Interviewer: The target is a putative gamma-glutamylcyclotransferase from Aspergillaceae: MADGNQPSLMVRKFIAASKNPPKLTEKRRAFRKQFYFFYGTLMDPATLARVLQRDRAPDVRPATTVGPRLKLWGEYPARPKGSGNEVIRGVACMIESQEEADRLAAYETEMYAVKGCPIYFDDGEDSGGLTFYWVGDESLLREGTFDLKDWLLRG

The starting design is a minibinder of 92 residues: MSKKIERHVEFSKEAKKLLKAIANGESDLNLLEIIEILKSKGLSNKEIIMIFLDYEVTSVLEELLGDAFDYDDFIDFLREVFDPEDLSFLKE

Structure prediction before any mutation:
Amino acid sequence: MADGNQPSLMVRKFIAASKNPPKLTEKRRAFRKQFYFFYGTLMDPATLARVLQRDRAPDVRPATTVGPRLKLWGEYPARPKGSGNEVIRGVACMIESQEEADRLAAYETEMYAVKGCPIYFDDGEDSGGLTFYWVGDESLLREGTFDLKDWLLRG
Amino acid sequence: MSKKIERHVEFSKEAKKLLKAIANGESDLNLLEIIEILKSKGLSNKEIIMIFLDYEVTSVLEELLGDAFDYDDFIDFLREVFDPEDLSFLKE
């Protein structure tokens, strides 16, 4: 006879958290260093350094992730919601403080939010990390490709 | 495309299929049983963690859990399931 088909403790923990979220104090997770994956203007080390307020160009590493095909919001790339198995070329950089993470969020605005992603570095290393995805109105997105060199020439 | 990325994509699709069956009421598997299925197919703990971080998988988890899904809570779940050595690449 089956040992029972009850959800595992881990699944029940997720369900319980949904029904009884902690409310006594406003909970913020402690900051932890994480790689961020960038596929747009922040692939440019000078732009990234300015946003992070670093004195020298950050160590950006060529990498890929997987996800939906990128679209455009105006001239900026956007990772739409929805499923996808496209290989996305970009760079990753270690983000080392909450202040840096806040500056990234401000640069991307409320039209983007962070979500976990796998990161596959060109040298064969891999890591988990975060990336920005579109949370604005999907109807604002159009098909097209982002070209960093072209963007840099206009700016 | 590298064989590592192709393998990741293939098994992310499999994990997504299993999770959608749960979300649709077509299966009563739980998350730990999905992990065991992936292990039985030869995936390492790190490979499974990377699959569970993939957008295809997390989007189905969000569908299944609704407002209860939170990335930090999900990372805590992975820490309870896998040994710290397996998760060291996520940096704490």

Where do they meet?

Designer: The binder covers target strands that include Pro118, Tyr120 and Asp126. It also reaches the target's loop around Ser83, a helix bearing Phe14, and a positively charged loop with Arg29 and Arg32. Every structure and binding effect here is computed, not measured.

Interviewer: What happens with the mutation D72A?

Designer: Asp72, in the binder's fifth helix, forms salt bridges with the target's Arg29 and Arg32. With alanine there, the design is expected to be a much stronger binder, and it becomes the parent sequence. The pose shifts: Ala72 rests against Arg29, its backbone hydrogen-bonds to Arg32, and binder Asp76 takes up a salt bridge with Arg32. Removing a charge from a crowded acidic patch may let the helix settle better.

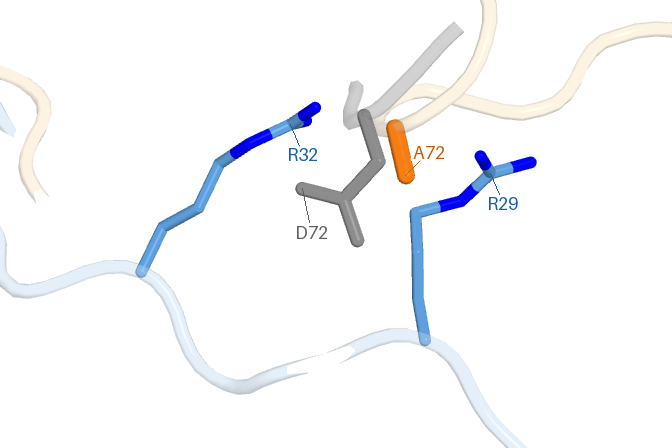
D72A beside target Arg29 and Arg32, with the old side chain gray, the new one orange and target residues blue. Dashes in these pictures mark polar contacts in a single prediction; the text counts only contacts that most of the models share.

Interviewer: And F89S?

Designer: Phe89, in the binder's tail, lies against target Gly128. Serine is expected to make a far weaker binder, so phenylalanine stays. Ser89 has no lasting contact, and the binder sits differently. Glycine leaves backbone exposed, which a flat ring probably covers better than a small polar group.

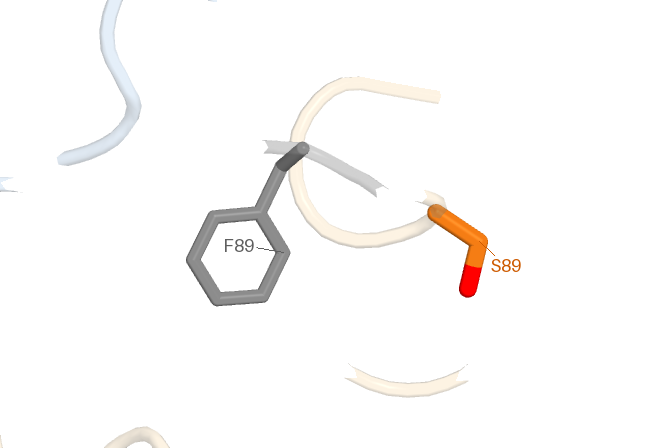
F89S, with the old binder laid onto the new pose and no target residue near enough to draw.

Interviewer: What about its neighbor, with L90I?

Designer: The binder's Leu90 touches target Gln34. This design is expected to be a stronger binder, and L90I joins D72A in the parent sequence. Ile90 reaches target Arg32 as well as Gln34, while binder Lys91 comes against target Met94. Branching nearer the backbone may help seat the tail.

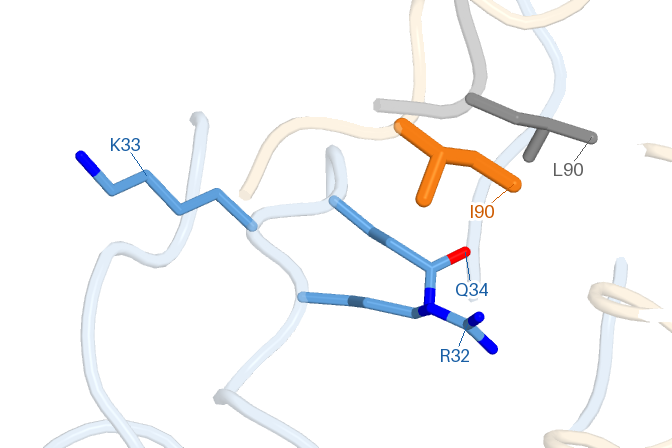
L90I with target Arg32, Lys33 and Gln34.

Interviewer: How does F74M fare?

Designer: Phe74, in the binder's fifth helix, meets the target's Phe14. A much weaker binder is expected, and the mutation is dropped. Met74 only grazes target Met10, and the binder adopts another pose. The aromatic pairing likely anchors this side in a way a flexible chain cannot.

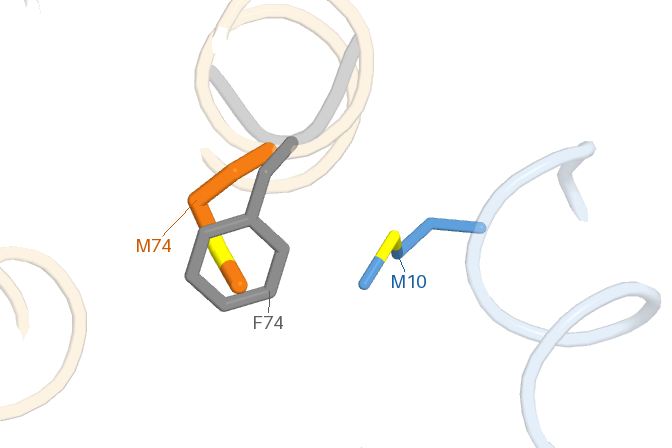
F74M near target Met10, with the old binder laid onto the new pose.

Interviewer: What does H8Y do in the first helix?

Designer: Binder His8 sits against target Pro118 and hydrogen-bonds to Tyr120. The tyrosine design is expected to bind about equally well, so the parent sequence stands. Tyr8 loses that bond but contacts target Val66, Pro118 and Tyr120. Broader packing may offset the loss.

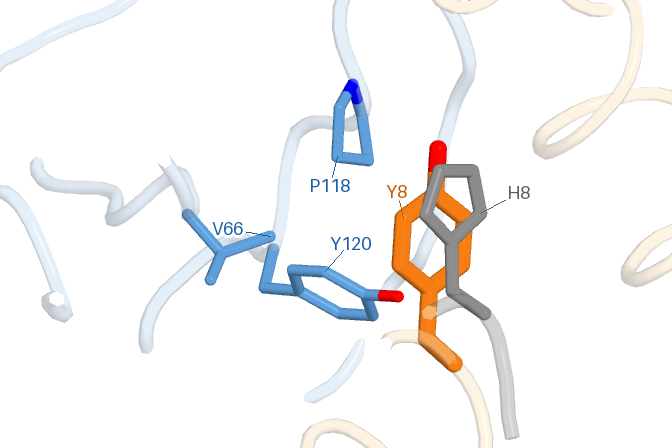
H8Y among target Val66, Pro118 and Tyr120.

Interviewer: And H8I at the same position?

Designer: It replaces the same histidine, with its hold on target Pro118 and Tyr120. This one is expected to be a weaker binder and is set aside. Ile8 just brushes Tyr120, and the pose shifts. Taken with tyrosine, that suggests a ring suits this spot, whereas isoleucine supplies neither the hydrogen bond nor compensating packing.

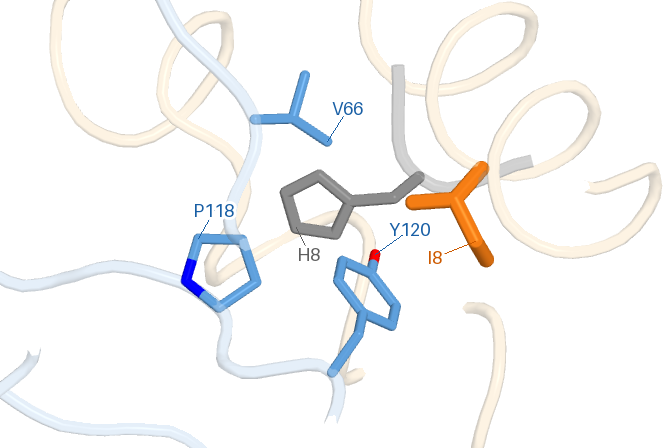
H8I with target Val66, Pro118 and Tyr120.

Interviewer: What comes of K91Y?

Designer: Lys91, in the binder's tail, lies along target Lys33 and Met94, with a hydrogen bond between its backbone and that of Lys33. The expectation is a far weaker binder, so lysine remains. Tyr91 leans on target Arg32 and Gln34 instead. As the pose shifts, binder His8 and Ala72 also lose their hydrogen bonds to the target. The bulky ring may pull the tail out of alignment.

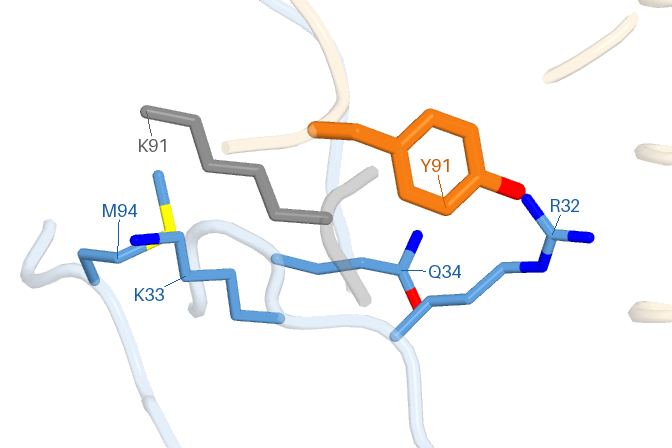
K91Y with target Arg32, Lys33, Gln34 and Met94.

Interviewer: How about M50I in the third helix?

Designer: Binder Met50 spans the target's Pro118, Tyr120, Asp126 and Ser127. Isoleucine is expected to give a comparable binder and is not adopted. It keeps those contacts except Tyr120, which binder Lys4 now touches. A shorter hydrophobic side chain seems sufficient.

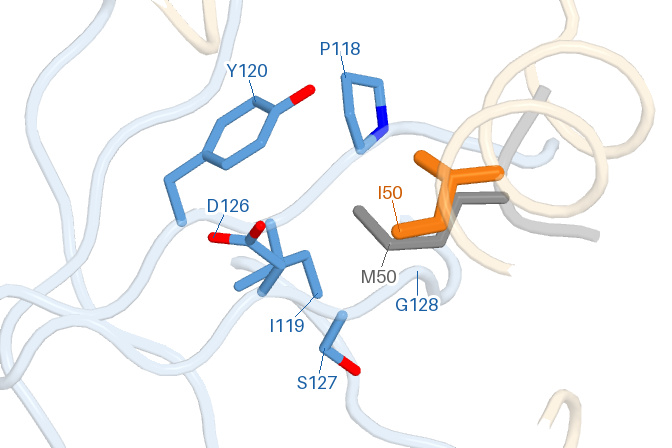
M50I with target Pro118 to Tyr120 and Asp126 to Gly128.

Interviewer: And L53Y, further along that helix?

Designer: The binder's Leu53 makes only faint contact with target Gly116 and Cys117. With tyrosine, the design is expected to be a weaker binder, so leucine stays. Tyr53 hydrogen-bonds to target Gln34, pairs its backbone with Cys117, and covers Gly128 and Gly129. However, binder Val9 leaves target Val66, and binder Glu56 loses its hydrogen bond to target Ser83. Fitting the ring may cost more elsewhere than it gains locally.

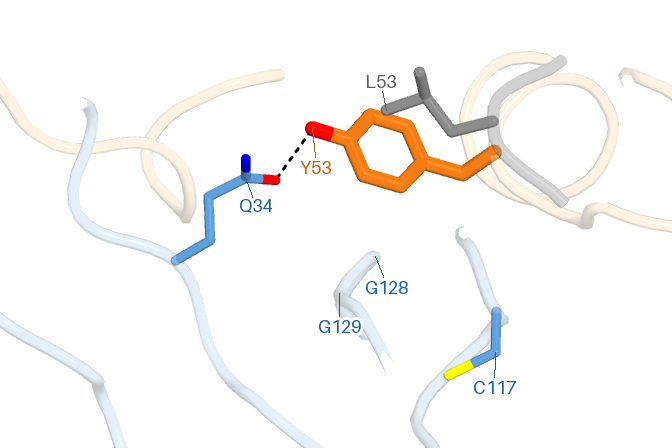
L53Y with target Gln34, Cys117, Gly128 and Gly129.

Interviewer: What is the effect of V9T?

Designer: Val9, in the binder's first helix, rests on target Val66 and Asn85. Expected binding is essentially unchanged, and the parent sequence is kept. Thr9 touches the same residues more lightly, while binder Met1 reaches Asn85. Threonine's similar shape probably explains the tolerance.

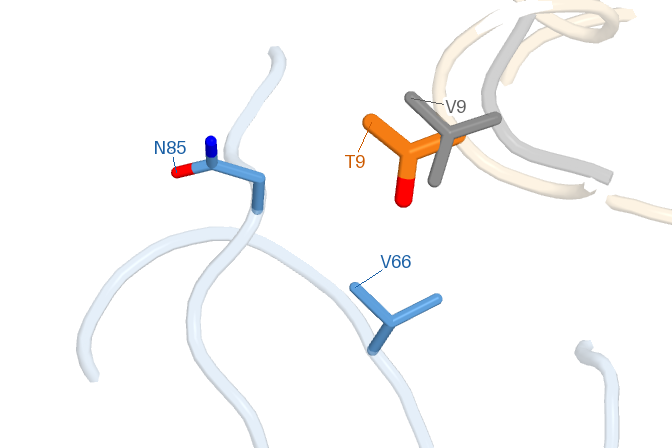
V9T beside target Val66 and Asn85.

Interviewer: What about I75D?

Designer: Ile75, in the binder's fifth helix, presses against target Arg32. Aspartate is expected to make a much weaker binder and is discarded. Asp75 does form a salt bridge with Arg32, but the pose shifts, binder His8 and Ala72 lose their hydrogen bonds, and binder Tyr71 leaves target Leu130. Arginine has a nonpolar stem as well as a charged tip, and packing seems to matter more here than charge.

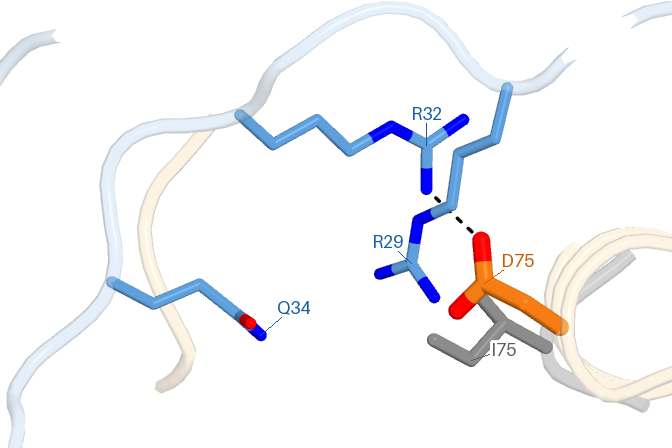
I75D with target Arg29, Arg32 and Gln34.

Interviewer: And E56L in the fourth helix?

Designer: Binder Glu56 touches target Ser83 and hydrogen-bonds to it. This design is expected to be a far weaker binder, so glutamate is retained. Leu56 still touches Ser83, but its side chain cannot hydrogen-bond. The pose shifts, and binder Ile5 moves from target Val66 to Thr64 and Val87. The polar contact likely helps position the binder.

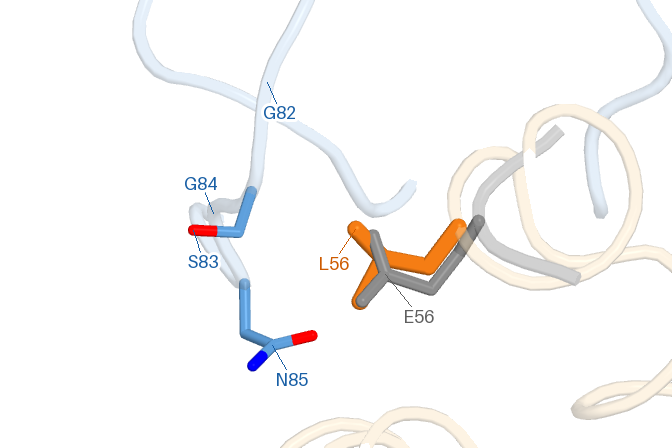
E56L against target Gly82, Ser83, Gly84 and Asn85.

Interviewer: Back in the tail, what does I90M do?

Designer: The binder's Ile90 contacts target Arg32 and Gln34. A weaker binder is expected with methionine, so isoleucine stays. Met90 has the same partners, which leaves the result only partly explained. Binder Lys91 does lose target Met94, a contact also absent with leucine at position 90, so isoleucine may hold its neighbor in place best.

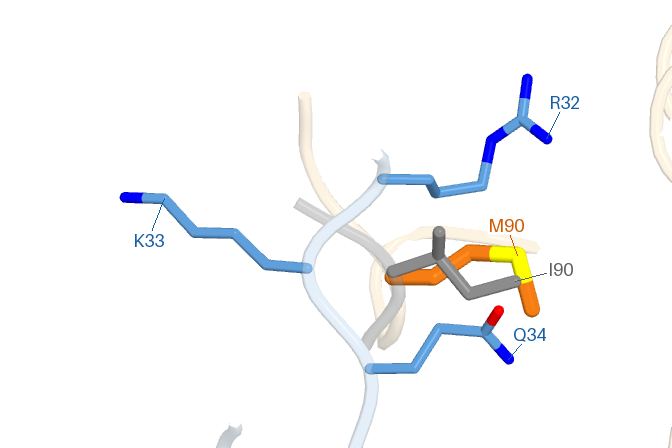
I90M with target Arg32, Lys33 and Gln34.

Interviewer: How does E80M turn out?

Designer: Glu80, in the binder's fifth helix, has no consistent partner on the target. The design is expected to be neither a stronger nor a weaker binder, and is not kept. Met80 skims target Ser18, Pro21 and Pro22, probably too lightly to matter.

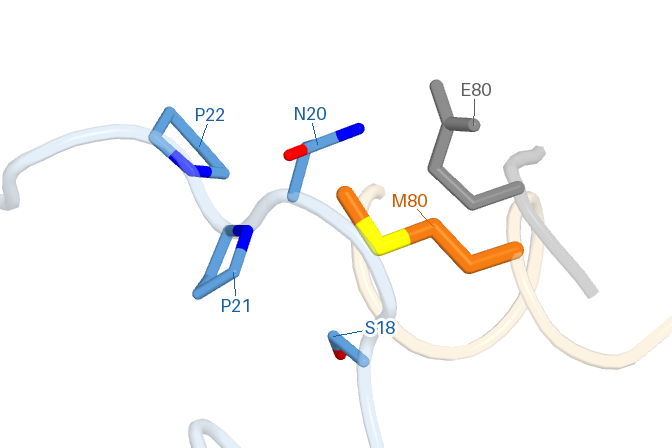
E80M near target Ser18, Asn20, Pro21 and Pro22.

Interviewer: And E80A?

Designer: This trims the same unengaged glutamate. Again, binding is expected to be similar, and the parent sequence stands. Ala80 makes no stable contact either, suggesting that this binder position contributes little.

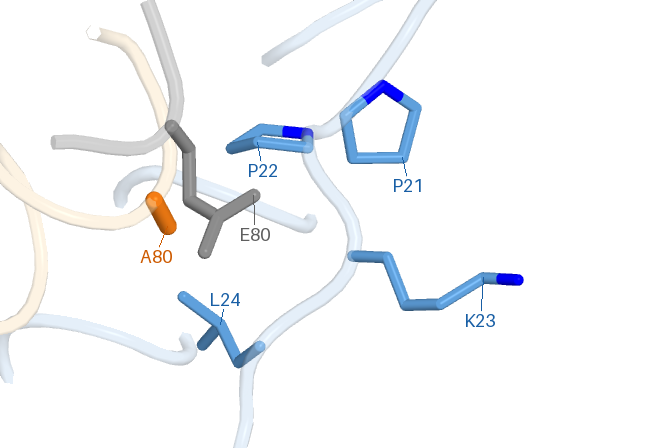
E80A near target Pro21, Pro22, Lys23 and Leu24.

Interviewer: What happens with L64F?

Designer: Leu64, in the binder's fourth helix, does not reliably touch the target. Phenylalanine is expected to yield a roughly equivalent binder, and leucine remains. Even the larger ring finds no lasting contact, which likely explains why.

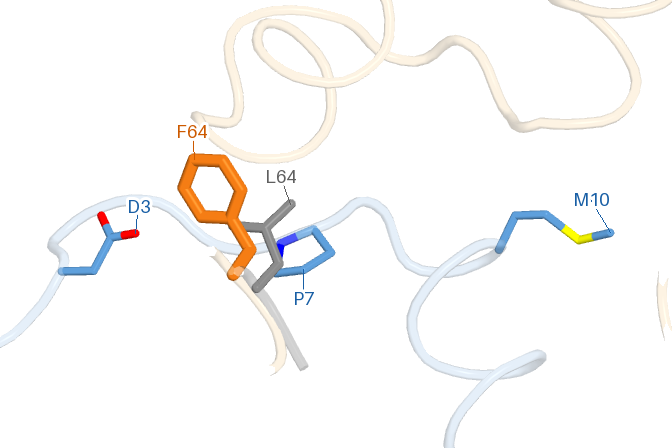
L64F with target Asp3, Pro7 and Met10.

Interviewer: What about R79E?

Designer: Arg79, in the binder's fifth helix, lies near target Arg32, another positive charge. The reversal is expected to produce a weaker binder, so arginine stays. Glu79 forms a salt bridge with Arg32, and the contacts therefore don't explain the result. One possibility is that more negative charge is unfavorable near the binder's own Asp76 and Glu92, which already pair with Arg32.

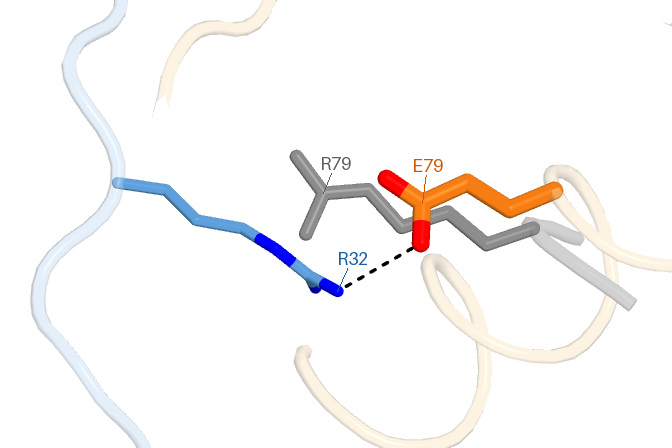
R79E beside target Arg32.

Interviewer: And A23K?

Designer: Ala23, in the binder's first helix, has no regular contact with the target. The design is expected to bind much as the parent sequence does, and is not carried forward. Lys23 finds no partner either, so it probably lies outside the interface.

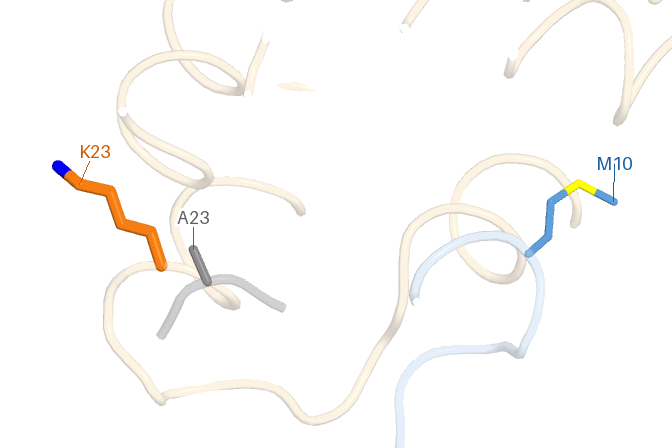
A23K with target Met10.

Interviewer: Which design comes out best overall?

Designer: The one carrying D72A and L90I, which has a confidently predicted interface and is expected to be a much stronger binder than the starting design: MSKKIERHVEFSKEAKKLLKAIANGESDLNLLEIIEILKSKGLSNKEIIMIFLDYEVTSVLEELLGDAFDYADFIDFLREVFDPEDLSFIKE

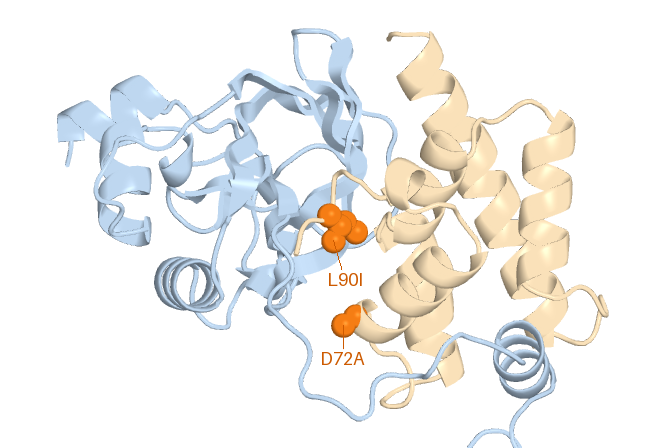
The whole final complex, with the target pale blue, the binder pale orange, and the D72A and L90I side chains as orange spheres.

Interviewer: So what does this target want from a binder?

Designer: At the target's Arg29 and Arg32, the predictions favor a mix of packing and charge: a small residue at binder position 72, hydrophobic Ile75, and salt bridges from Asp73, Asp76 and Glu92. Acids at binder positions 72, 75 and 79 are disfavored, even though each forms a salt bridge.

They also favor rings on the binder, with Phe74 against target Phe14, Phe89 over target Gly128, and histidine or tyrosine at position 8 against target Pro118 and Tyr120. The binder's tail does best with Ile90 and Lys91, and its Glu56 provides a polar partner for target Ser83. Binder position 50 accepts methionine or isoleucine, position 9 accepts valine or threonine, and the mutations tried at 23, 64 and 80 matter little.

The predictions argue against removing those rings, putting leucine at 56, or placing tyrosine at 53 or 91, where new local contacts come with the loss of others across the interface.